Engineer: An exposed phenylalanine stands out on a loop of this target, a DUF2147 domain-containing protein from Bacteroidota.

The target sequence is: MKYLIVIFLGLWTSVGAFGQSKSDAILGQYWINNKEGRIQIYKRNQCYYGKIVWRRVPRKDSENPDPQLRSRRVLGITFLYNFTYDDGEWIGGKVYNINNGRTYSGKLWLEDGGKTLKMRGYIGYSLFGKTMRLQRVSR

The starting minibinder, 71 residues long, is: DIEALLEAAYDSYFDDIDPDQDPEEDVEILLSNAEELIEKYGPNNPEAKELRSSIYDIAEEILKRSREAQQ

The two are predicted to dock like this:
């Protein structure tokens, strides 16, 4: 009379969790605008993207250079796109700034044990840029 | 045209103020670049000195406006 405990699932689960890549550390949600908004970093086809997933105050994409896009809500748009992981940073992507309608080259990295996302937008070489610090949503 | 690039960078940095900005990081990057220019071209190169001075002025303005925005 024996209860067969499937230890196999426990070991598999542990191996799976341990096997996550460093490139996926950026995934999750982050606060923006003094907690007046949230973004979500997600992965698609080996690239990383960021979309606006919540805002306290609704806003339209009124500064967009394409007149046909100016009436859309910013909620749900992807404003970070085409980032690839390289040796501790996410590079090669773009940052769309809803406040001025401009798109910058981007670089992303983590600090504070992954609790802080740094997001730098720049033109040309990184001398001419602006860096944002975003806190990860806890829990 | 270095001066035109600096003017464009200055205008782009100050065209909006964001509560998520990290002005200390931006200043650190600017100052590091200024010192690299002096190291590369020598402290007596007039163009390197002028560019360094312009970068320092931009860095000071970033910190000044960031403090005012926190008031």
């Amino acid at each position: 009379m024996k209860y067969l405990i499937v230890i196999f699932l426990g070991l598999w689960t542990s191996v799976g969790a341990f096997g996550q890549s460093k490139s996926d550390a950026i995934l999750g949600q982050y606060w923006i605008n003094n907690k007046e908004g949230r973004i979500q970093i997600y992965k698609r086809n080996q690239c990383y993207y960021g979309k606006i997933v919540w805002r306290r105050v609704p806003r339209k994409d009124s500064e967009n250079p394409d007149p046909q896009l100016r009436s859309r809500r910013v909620l749900g748009i992807t404003f970070l796109y085409n980032f690839t992981y390289d040796d501790g940073e996410w590079i090669g992507g773009k940052v769309y700034n809803i406040n001025n309608g401009r798109t910058y080259s981007g670089k992303l990295w983590l600090e504070d044990g992954g609790k802080t996302l740094k997001m730098r937008g720049y033109i040309g070489y990184s001398l001419f840029g602006k860096t944002m610090r975003l806190q990860r949503v806890s829990r | 045209d270095i001066e035109a690039l600096l003017e464009a960078a200055y205008d782009s940095y100050f065209d909006d103020i964001d509560p998520d900005q990290d002005p200390e990081e931006d200043v650190e990057i600017l100052l590091s670049n200024a010192e690299e220019l002096i190291e590369k071209y020598g402290p007596n190169n007039p163009e390197a000195k002028e560019l360094r001075s312009s970068i320092y002025d931009i860095a000071e303005e970033i910190l000044k406006r960031s403090r005012e925005a926190q008031q």

Analyst: That is the target's Phe128, beside strands rich in lysine and arginine. Every structure and outcome here is computed rather than measured. Each step is compared with the baseline, the best design so far.

Engineer: Start with D20R. The binder's loop residue Asp20 rests on target Ile32, Met132 and Leu134 and hydrogen-bonds to the backbone of Asn33 and Arg133. Does binding rise?

Analyst: No, it is predicted to fall, and no reliable pose emerges. A long, positive side chain probably suits this snug, basic spot poorly.

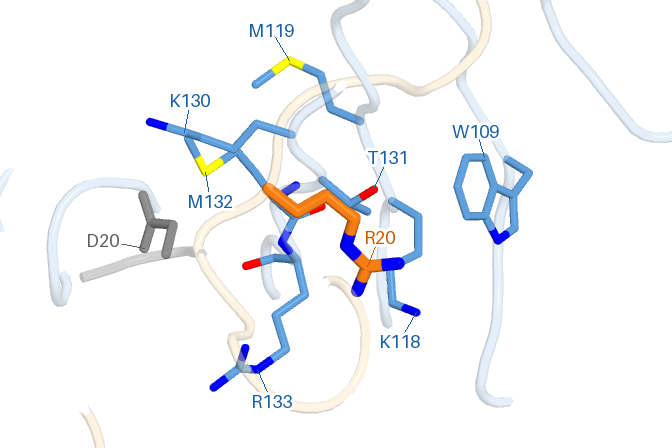
D20R is overlaid on the earlier pose near target Met132 and Arg133, with the old side chain gray, the new one orange and target residues blue. Here and below, any dashes link polar atoms that lie close in one sampled model; the text counts only contacts that most of the models share.

Engineer: Would E3M+E25L+N33G bind better or worse? Binder Glu3 has no steady contact, Glu25 pairs with target Lys118, and binder Asn33 touches target Leu127.

Analyst: Worse, in the prediction, with the placement uncertain. Leucine cannot keep that salt bridge, but any of the changes could be responsible.

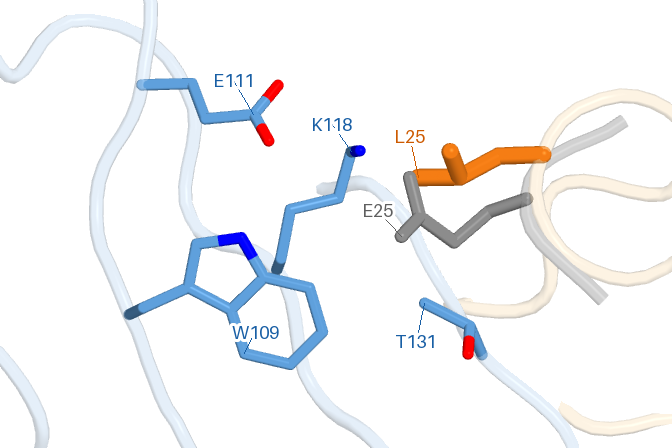
E25L is overlaid on the earlier pose near target Trp109, Glu111 and Lys118.

Engineer: Ile2, in the binder's first helix, has no lasting target contact. With I2L, is binding tightened or loosened?

Analyst: Seemingly neither, as modelled. Leucine also stays clear of the target, which may explain the indifference.

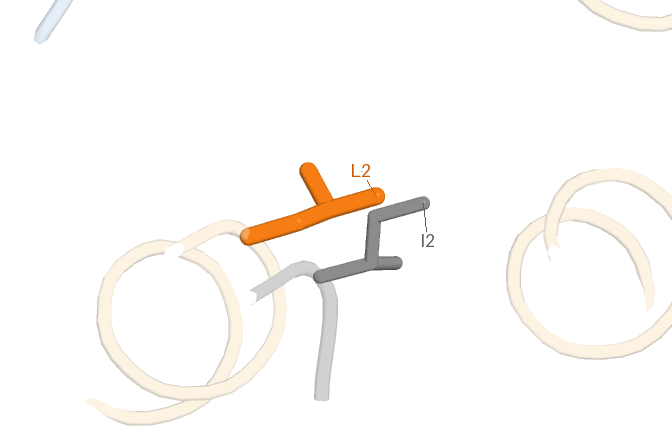
I2L is shown with no target residue close enough to draw.

Engineer: Binder Ala9 lies against target Phe128. Is A9S likely to gain or lose affinity?

Analyst: It is expected to lose affinity, and the pose becomes doubtful. A polar hydroxyl may be a poorer neighbor for the ring than a methyl group.

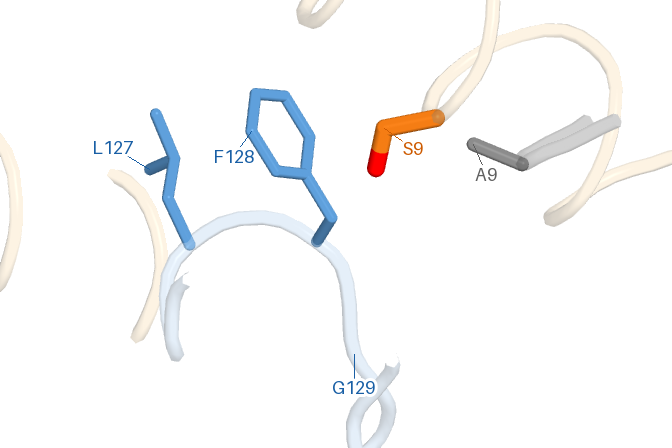
A9S is shown beside target Leu127, Phe128 and Gly129.

Engineer: Binder Asp15 bonds to target Asn100 and Arg102, Asp18 touches Met132, and Asp26 bonds to Arg120 and Thr131. Should I expect D15N+D18E+D26M to leave binding intact?

Analyst: Expect a change for the worse, with no dependable pose. Removing the charges that face the arginines is a plausible cause, though untested separately.

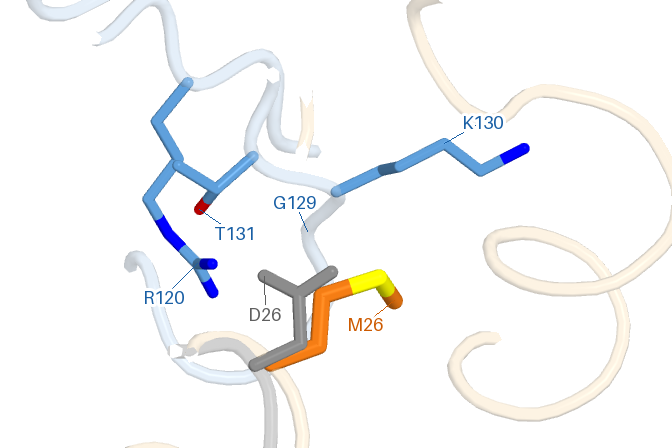
D26M is overlaid on the earlier pose near target Arg120 and Thr131.

Engineer: Briefly: P19L+D26Q+E61K and binding? Binder Pro19 touches target Asn33, Asp26 holds Arg120, and Glu61 has no stable contact.

Analyst: Predicted to impair it, leaving the docking unresolved. Glutamine lacks the charge to pair with Arg120, and losing proline may also relax the binder's loop.

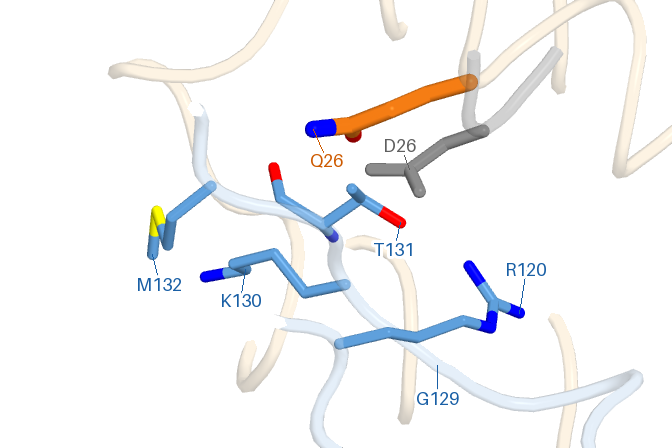
D26Q is overlaid on the earlier pose near target Arg120, Lys130 and Thr131.

Engineer: Determine whether binding rises after S12D+Q21N+I29L. Binder Ser12 grazes target Arg102, Tyr104, Ile123 and Lys130; Gln21 lies on Lys130 and Met132, and Ile29 on Arg120.

Analyst: No, predicted binding falls, and the pose is unreliable. Aspartate may be costly to bury near Tyr104 and Ile123, but its effect is not isolated.

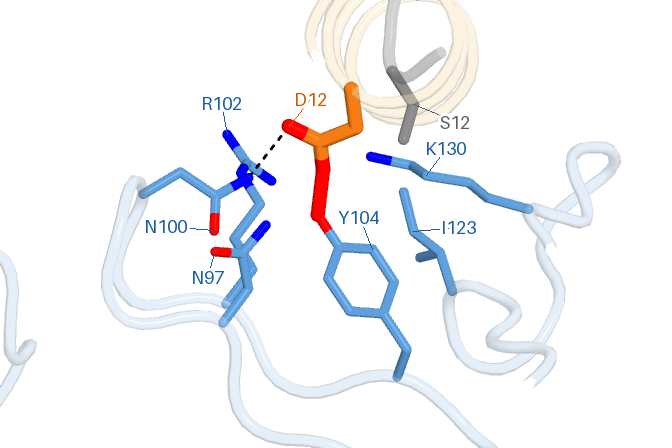
S12D is shown among target Arg102, Tyr104, Ile123 and Lys130.

Engineer: Would S12M, at that same lightly touching binder position, bind better or worse?

Analyst: Far better, by prediction. Met12 settles against target Tyr104, Phe128, Gly129 and Lys130, while binder Leu5 reaches Ile123. A flexible, nonpolar side chain apparently fills space that serine left empty. This becomes the baseline.

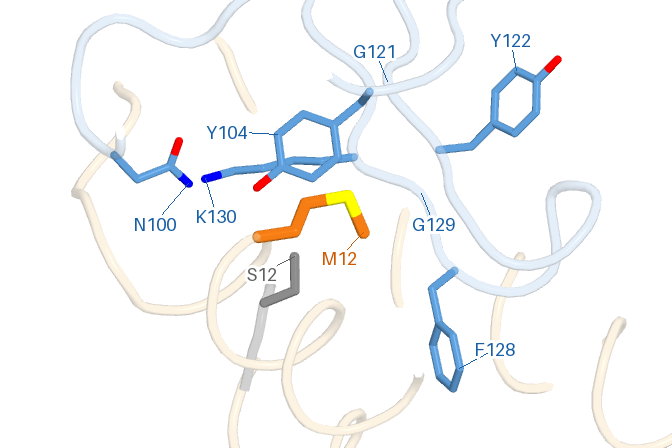
S12M is shown with target Tyr104, Phe128, Gly129 and Lys130.

Engineer: Binder Tyr13 touches target Phe128 and hydrogen-bonds to the Gly129 backbone. Gln21 lies on Lys130 and Met132, and Glu25 pairs with Lys118. Does Y13F+Q21D+E25D tighten or loosen binding?

Analyst: It loosens it greatly, by the look of the model. Phe13 still packs but loses the hydrogen bond. Asp21 pairs with Lys130 but leaves Met132, and Asp25 keeps its salt bridge. Those losses may matter, though the blame cannot be divided.

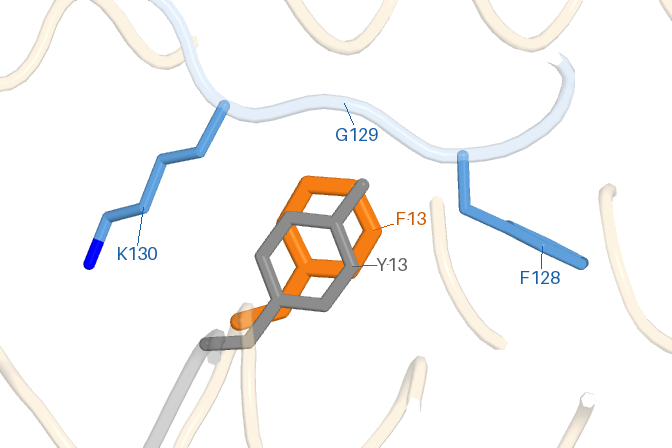
Y13F is shown beside target Phe128, Gly129 and Lys130.

Engineer: Assess A9I+P19A+D26N. Binder Ala9 meets target Phe128, Pro19 touches Asn33 and Asn34, and Asp26 pairs with Arg120.

Analyst: A large loss of affinity is predicted, without a trustworthy pose. Isoleucine may crowd the ring. Every replacement of Asp26 so far removes its charge and fares badly, though always alongside other changes.

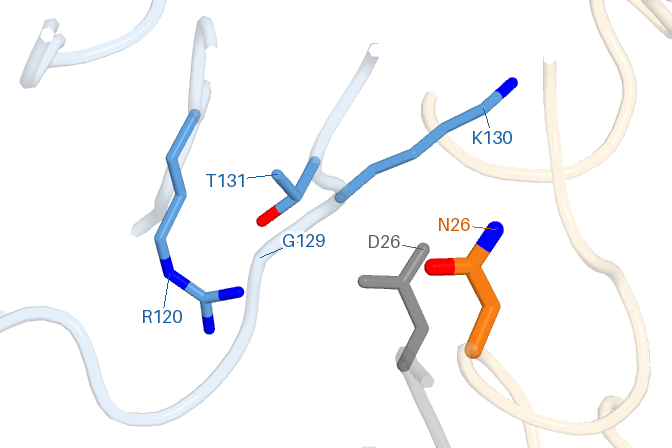
D26N is shown near target Arg120, Lys130 and Thr131.

Engineer: Should I expect Q21E alone to change binding? Binder Gln21 still rests on target Lys130 and Met132.

Analyst: Yes, the prediction is much worse. Glu21 keeps both contacts and adds a salt bridge to Lys130. Elsewhere, binder Asp11 loses target Arg102 and Met12 loses Phe128, but the local contacts do not explain the drop.

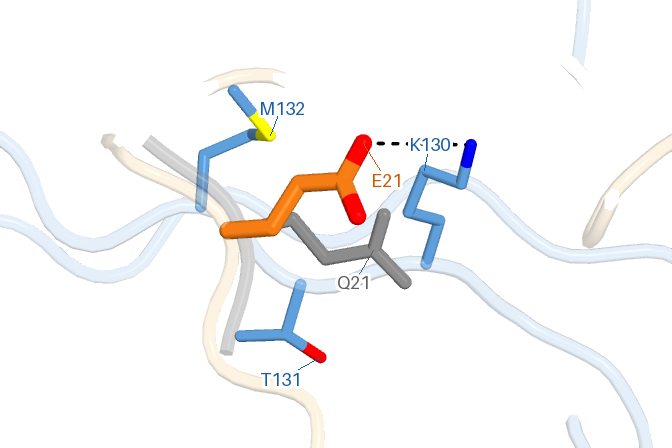
Q21E is shown with target Lys130, Thr131 and Met132.

Engineer: Briefly: A9S+E25R+I29V? Binder Ala9, Glu25 and Ile29 contact target Phe128, Lys118 and Arg120, respectively.

Analyst: Predicted to impair binding severely. Ser9 still touches the ring, but Arg25 makes no steady contact and Val29 hardly reaches Arg120. Reversing the charge beside Lys118 and shortening the side chain at 29 could both contribute.

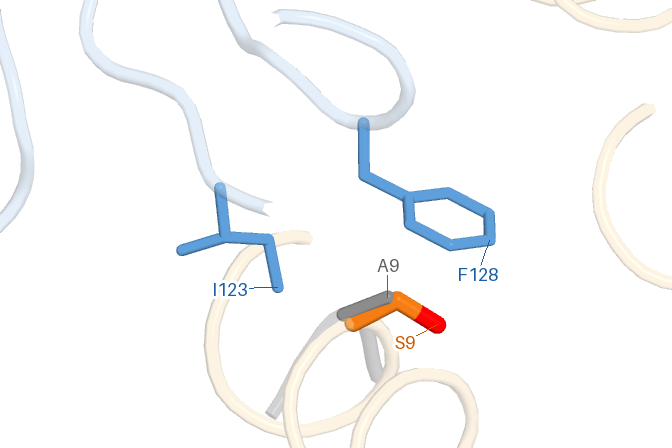
A9S is shown near target Ile123 and Phe128.

Engineer: Does binding rise after A8E+Y10K+N33G? Binder Ala8 skims target Arg102 and Ile123, Tyr10 has no regular contact, and binder Asn33 touches Leu127 and bonds to its backbone.

Analyst: Yes, predicted binding rises, and all three changes enter the baseline. Glu8 packs against Ile123, Lys10 stays off the target, and Gly33 only brushes Leu127. Binder Asp22 also regains its bonds to target Lys118 and Thr131. Better seating of the helix and loop may help, but no single change earns the credit.

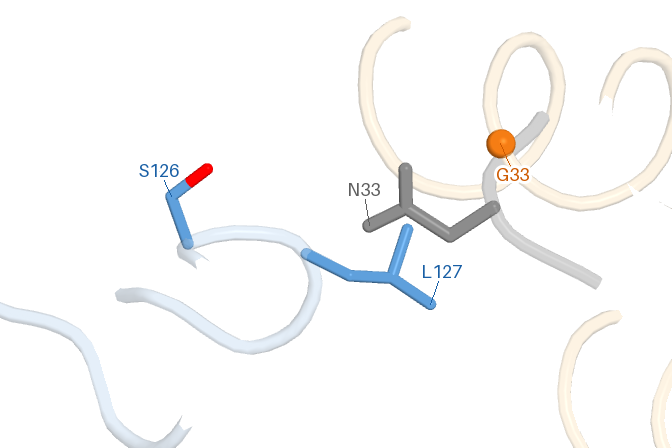
N33G is shown beside target Ser126 and Leu127.

Engineer: Would Q21E bind better or worse than this baseline? Binder Gln21 has the same target neighbors, Lys130 and Met132.

Analyst: Neither; the prediction is about the same. The salt bridge to Lys130 forms again without benefit. Its earlier cost seems to depend on the rest of the binder, so the glutamine stays.

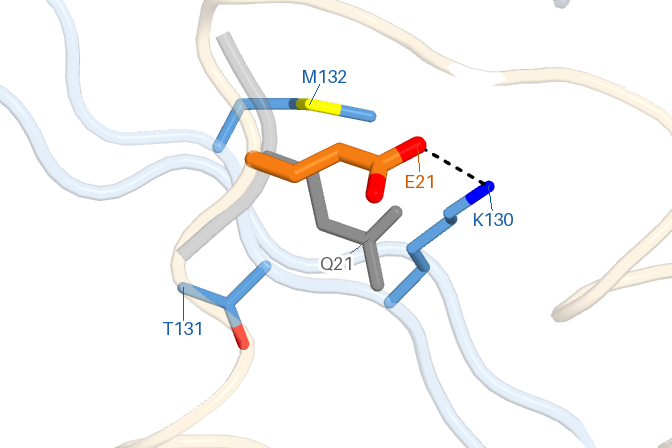
Q21E is shown again with target Lys130, Thr131 and Met132.

Engineer: Ile29, in the binder's second helix, leans on target Arg120. With I29N, is binding tightened or loosened?

Analyst: Loosened, in the model. Asn29 still touches Arg120, but binder Leu30 loses target Leu127. Isoleucine probably covers the nonpolar stretch of the arginine side chain better.

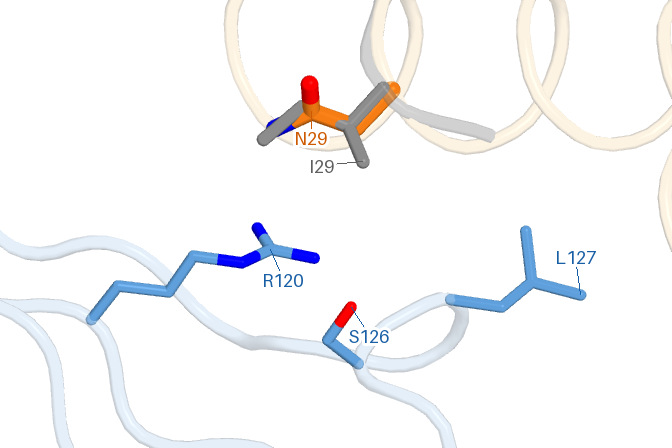
I29N is shown near target Arg120, Ser126 and Leu127.

Engineer: Ile58, in the binder's third helix, only just reaches target Phe128. Is I58W likely to gain or lose affinity?

Analyst: It is predicted to gain, and becomes the baseline. Trp58 packs against Phe128, binder Ile2 now meets Tyr125 and Phe128, and Leu5 meets Tyr125. Although Met12 and Tyr13 let go of Phe128, the larger ring seems to help enclose the target's loop.

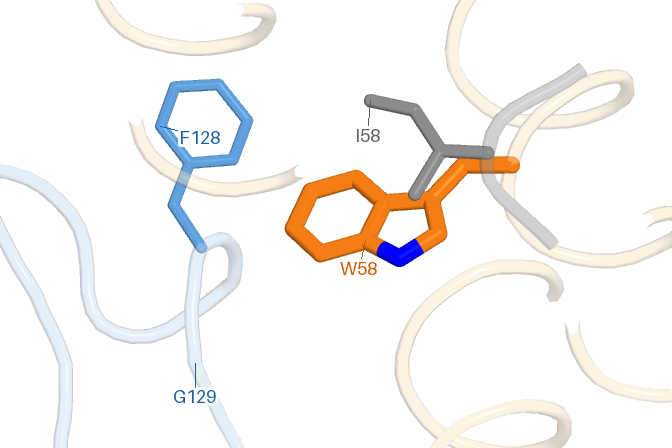
I58W is shown beside target Phe128 and Gly129.

Engineer: Should I expect E25D+I29D+W58I to leave binding intact? Binder Glu25 contacts target Trp109, Lys118 and Thr131, Ile29 touches Arg120 and Leu127, and Trp58 meets Phe128.

Analyst: Expect a change, much for the worse. Asp29 pairs with Arg120, but Asp25 and Ile58 have no steady contacts, and binder Ile2 and Leu5 leave target Tyr125. Undoing the tryptophan probably explains part of it, and the new salt bridge does not compensate.

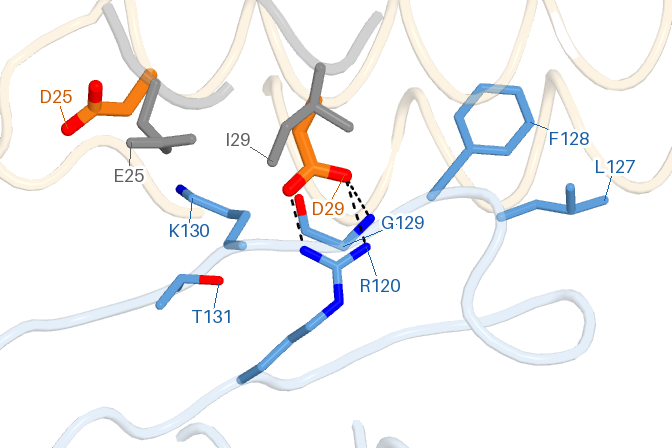
I29D and E25D are shown near target Arg120, Leu127 and Thr131, with the old binder overlaid on the new pose.

Engineer: Which design comes out best?

Analyst: The one carrying A8E+Y10K+S12M+N33G+I58W. It has a confidently modelled interface and is predicted to bind far better than the start.

Its sequence is: DIEALLEEAKDMYFDDIDPDQDPEEDVEILLSGAEELIEKYGPNNPEAKELRSSIYDWAEEILKRSREAQQ

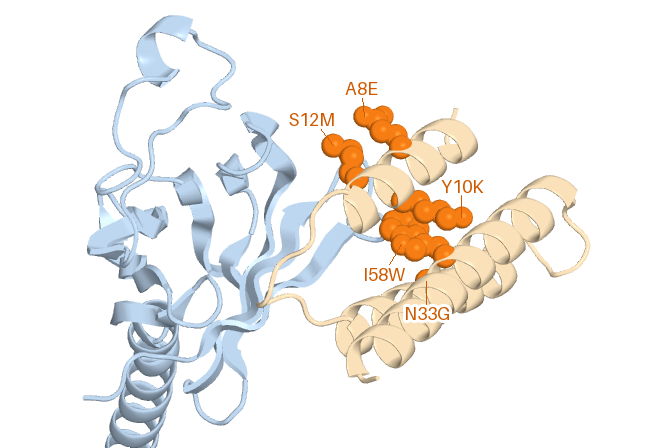
The final complex shows the target in pale blue, the binder in pale orange and the changed side chains as orange spheres.

Engineer: What does this target want from a binder?

Analyst: The predictions favor nonpolar cover for the target's loop from Ile123 to Phe128, supplied by binder Ile2, Leu5, Leu6, a small Ala9 and a large aromatic Trp58. They most clearly favor methionine at binder position 12, which ends up against target Arg102, Tyr104 and Ile123.

Along the strands, they favor keeping binder Asp20 against target Met132 and Arg133, Asp22 and Glu25 by Lys118, and Asp26 with nonpolar Ile29 by Arg120. Support for Glu25 and Asp26 comes from combined changes, and Asp22 is never varied.

They disfavor arginine at binder position 20 and polar replacements at 9 or 29. Extra acids also bring no predicted gain at 21 or 29, even when they form salt bridges with this basic surface.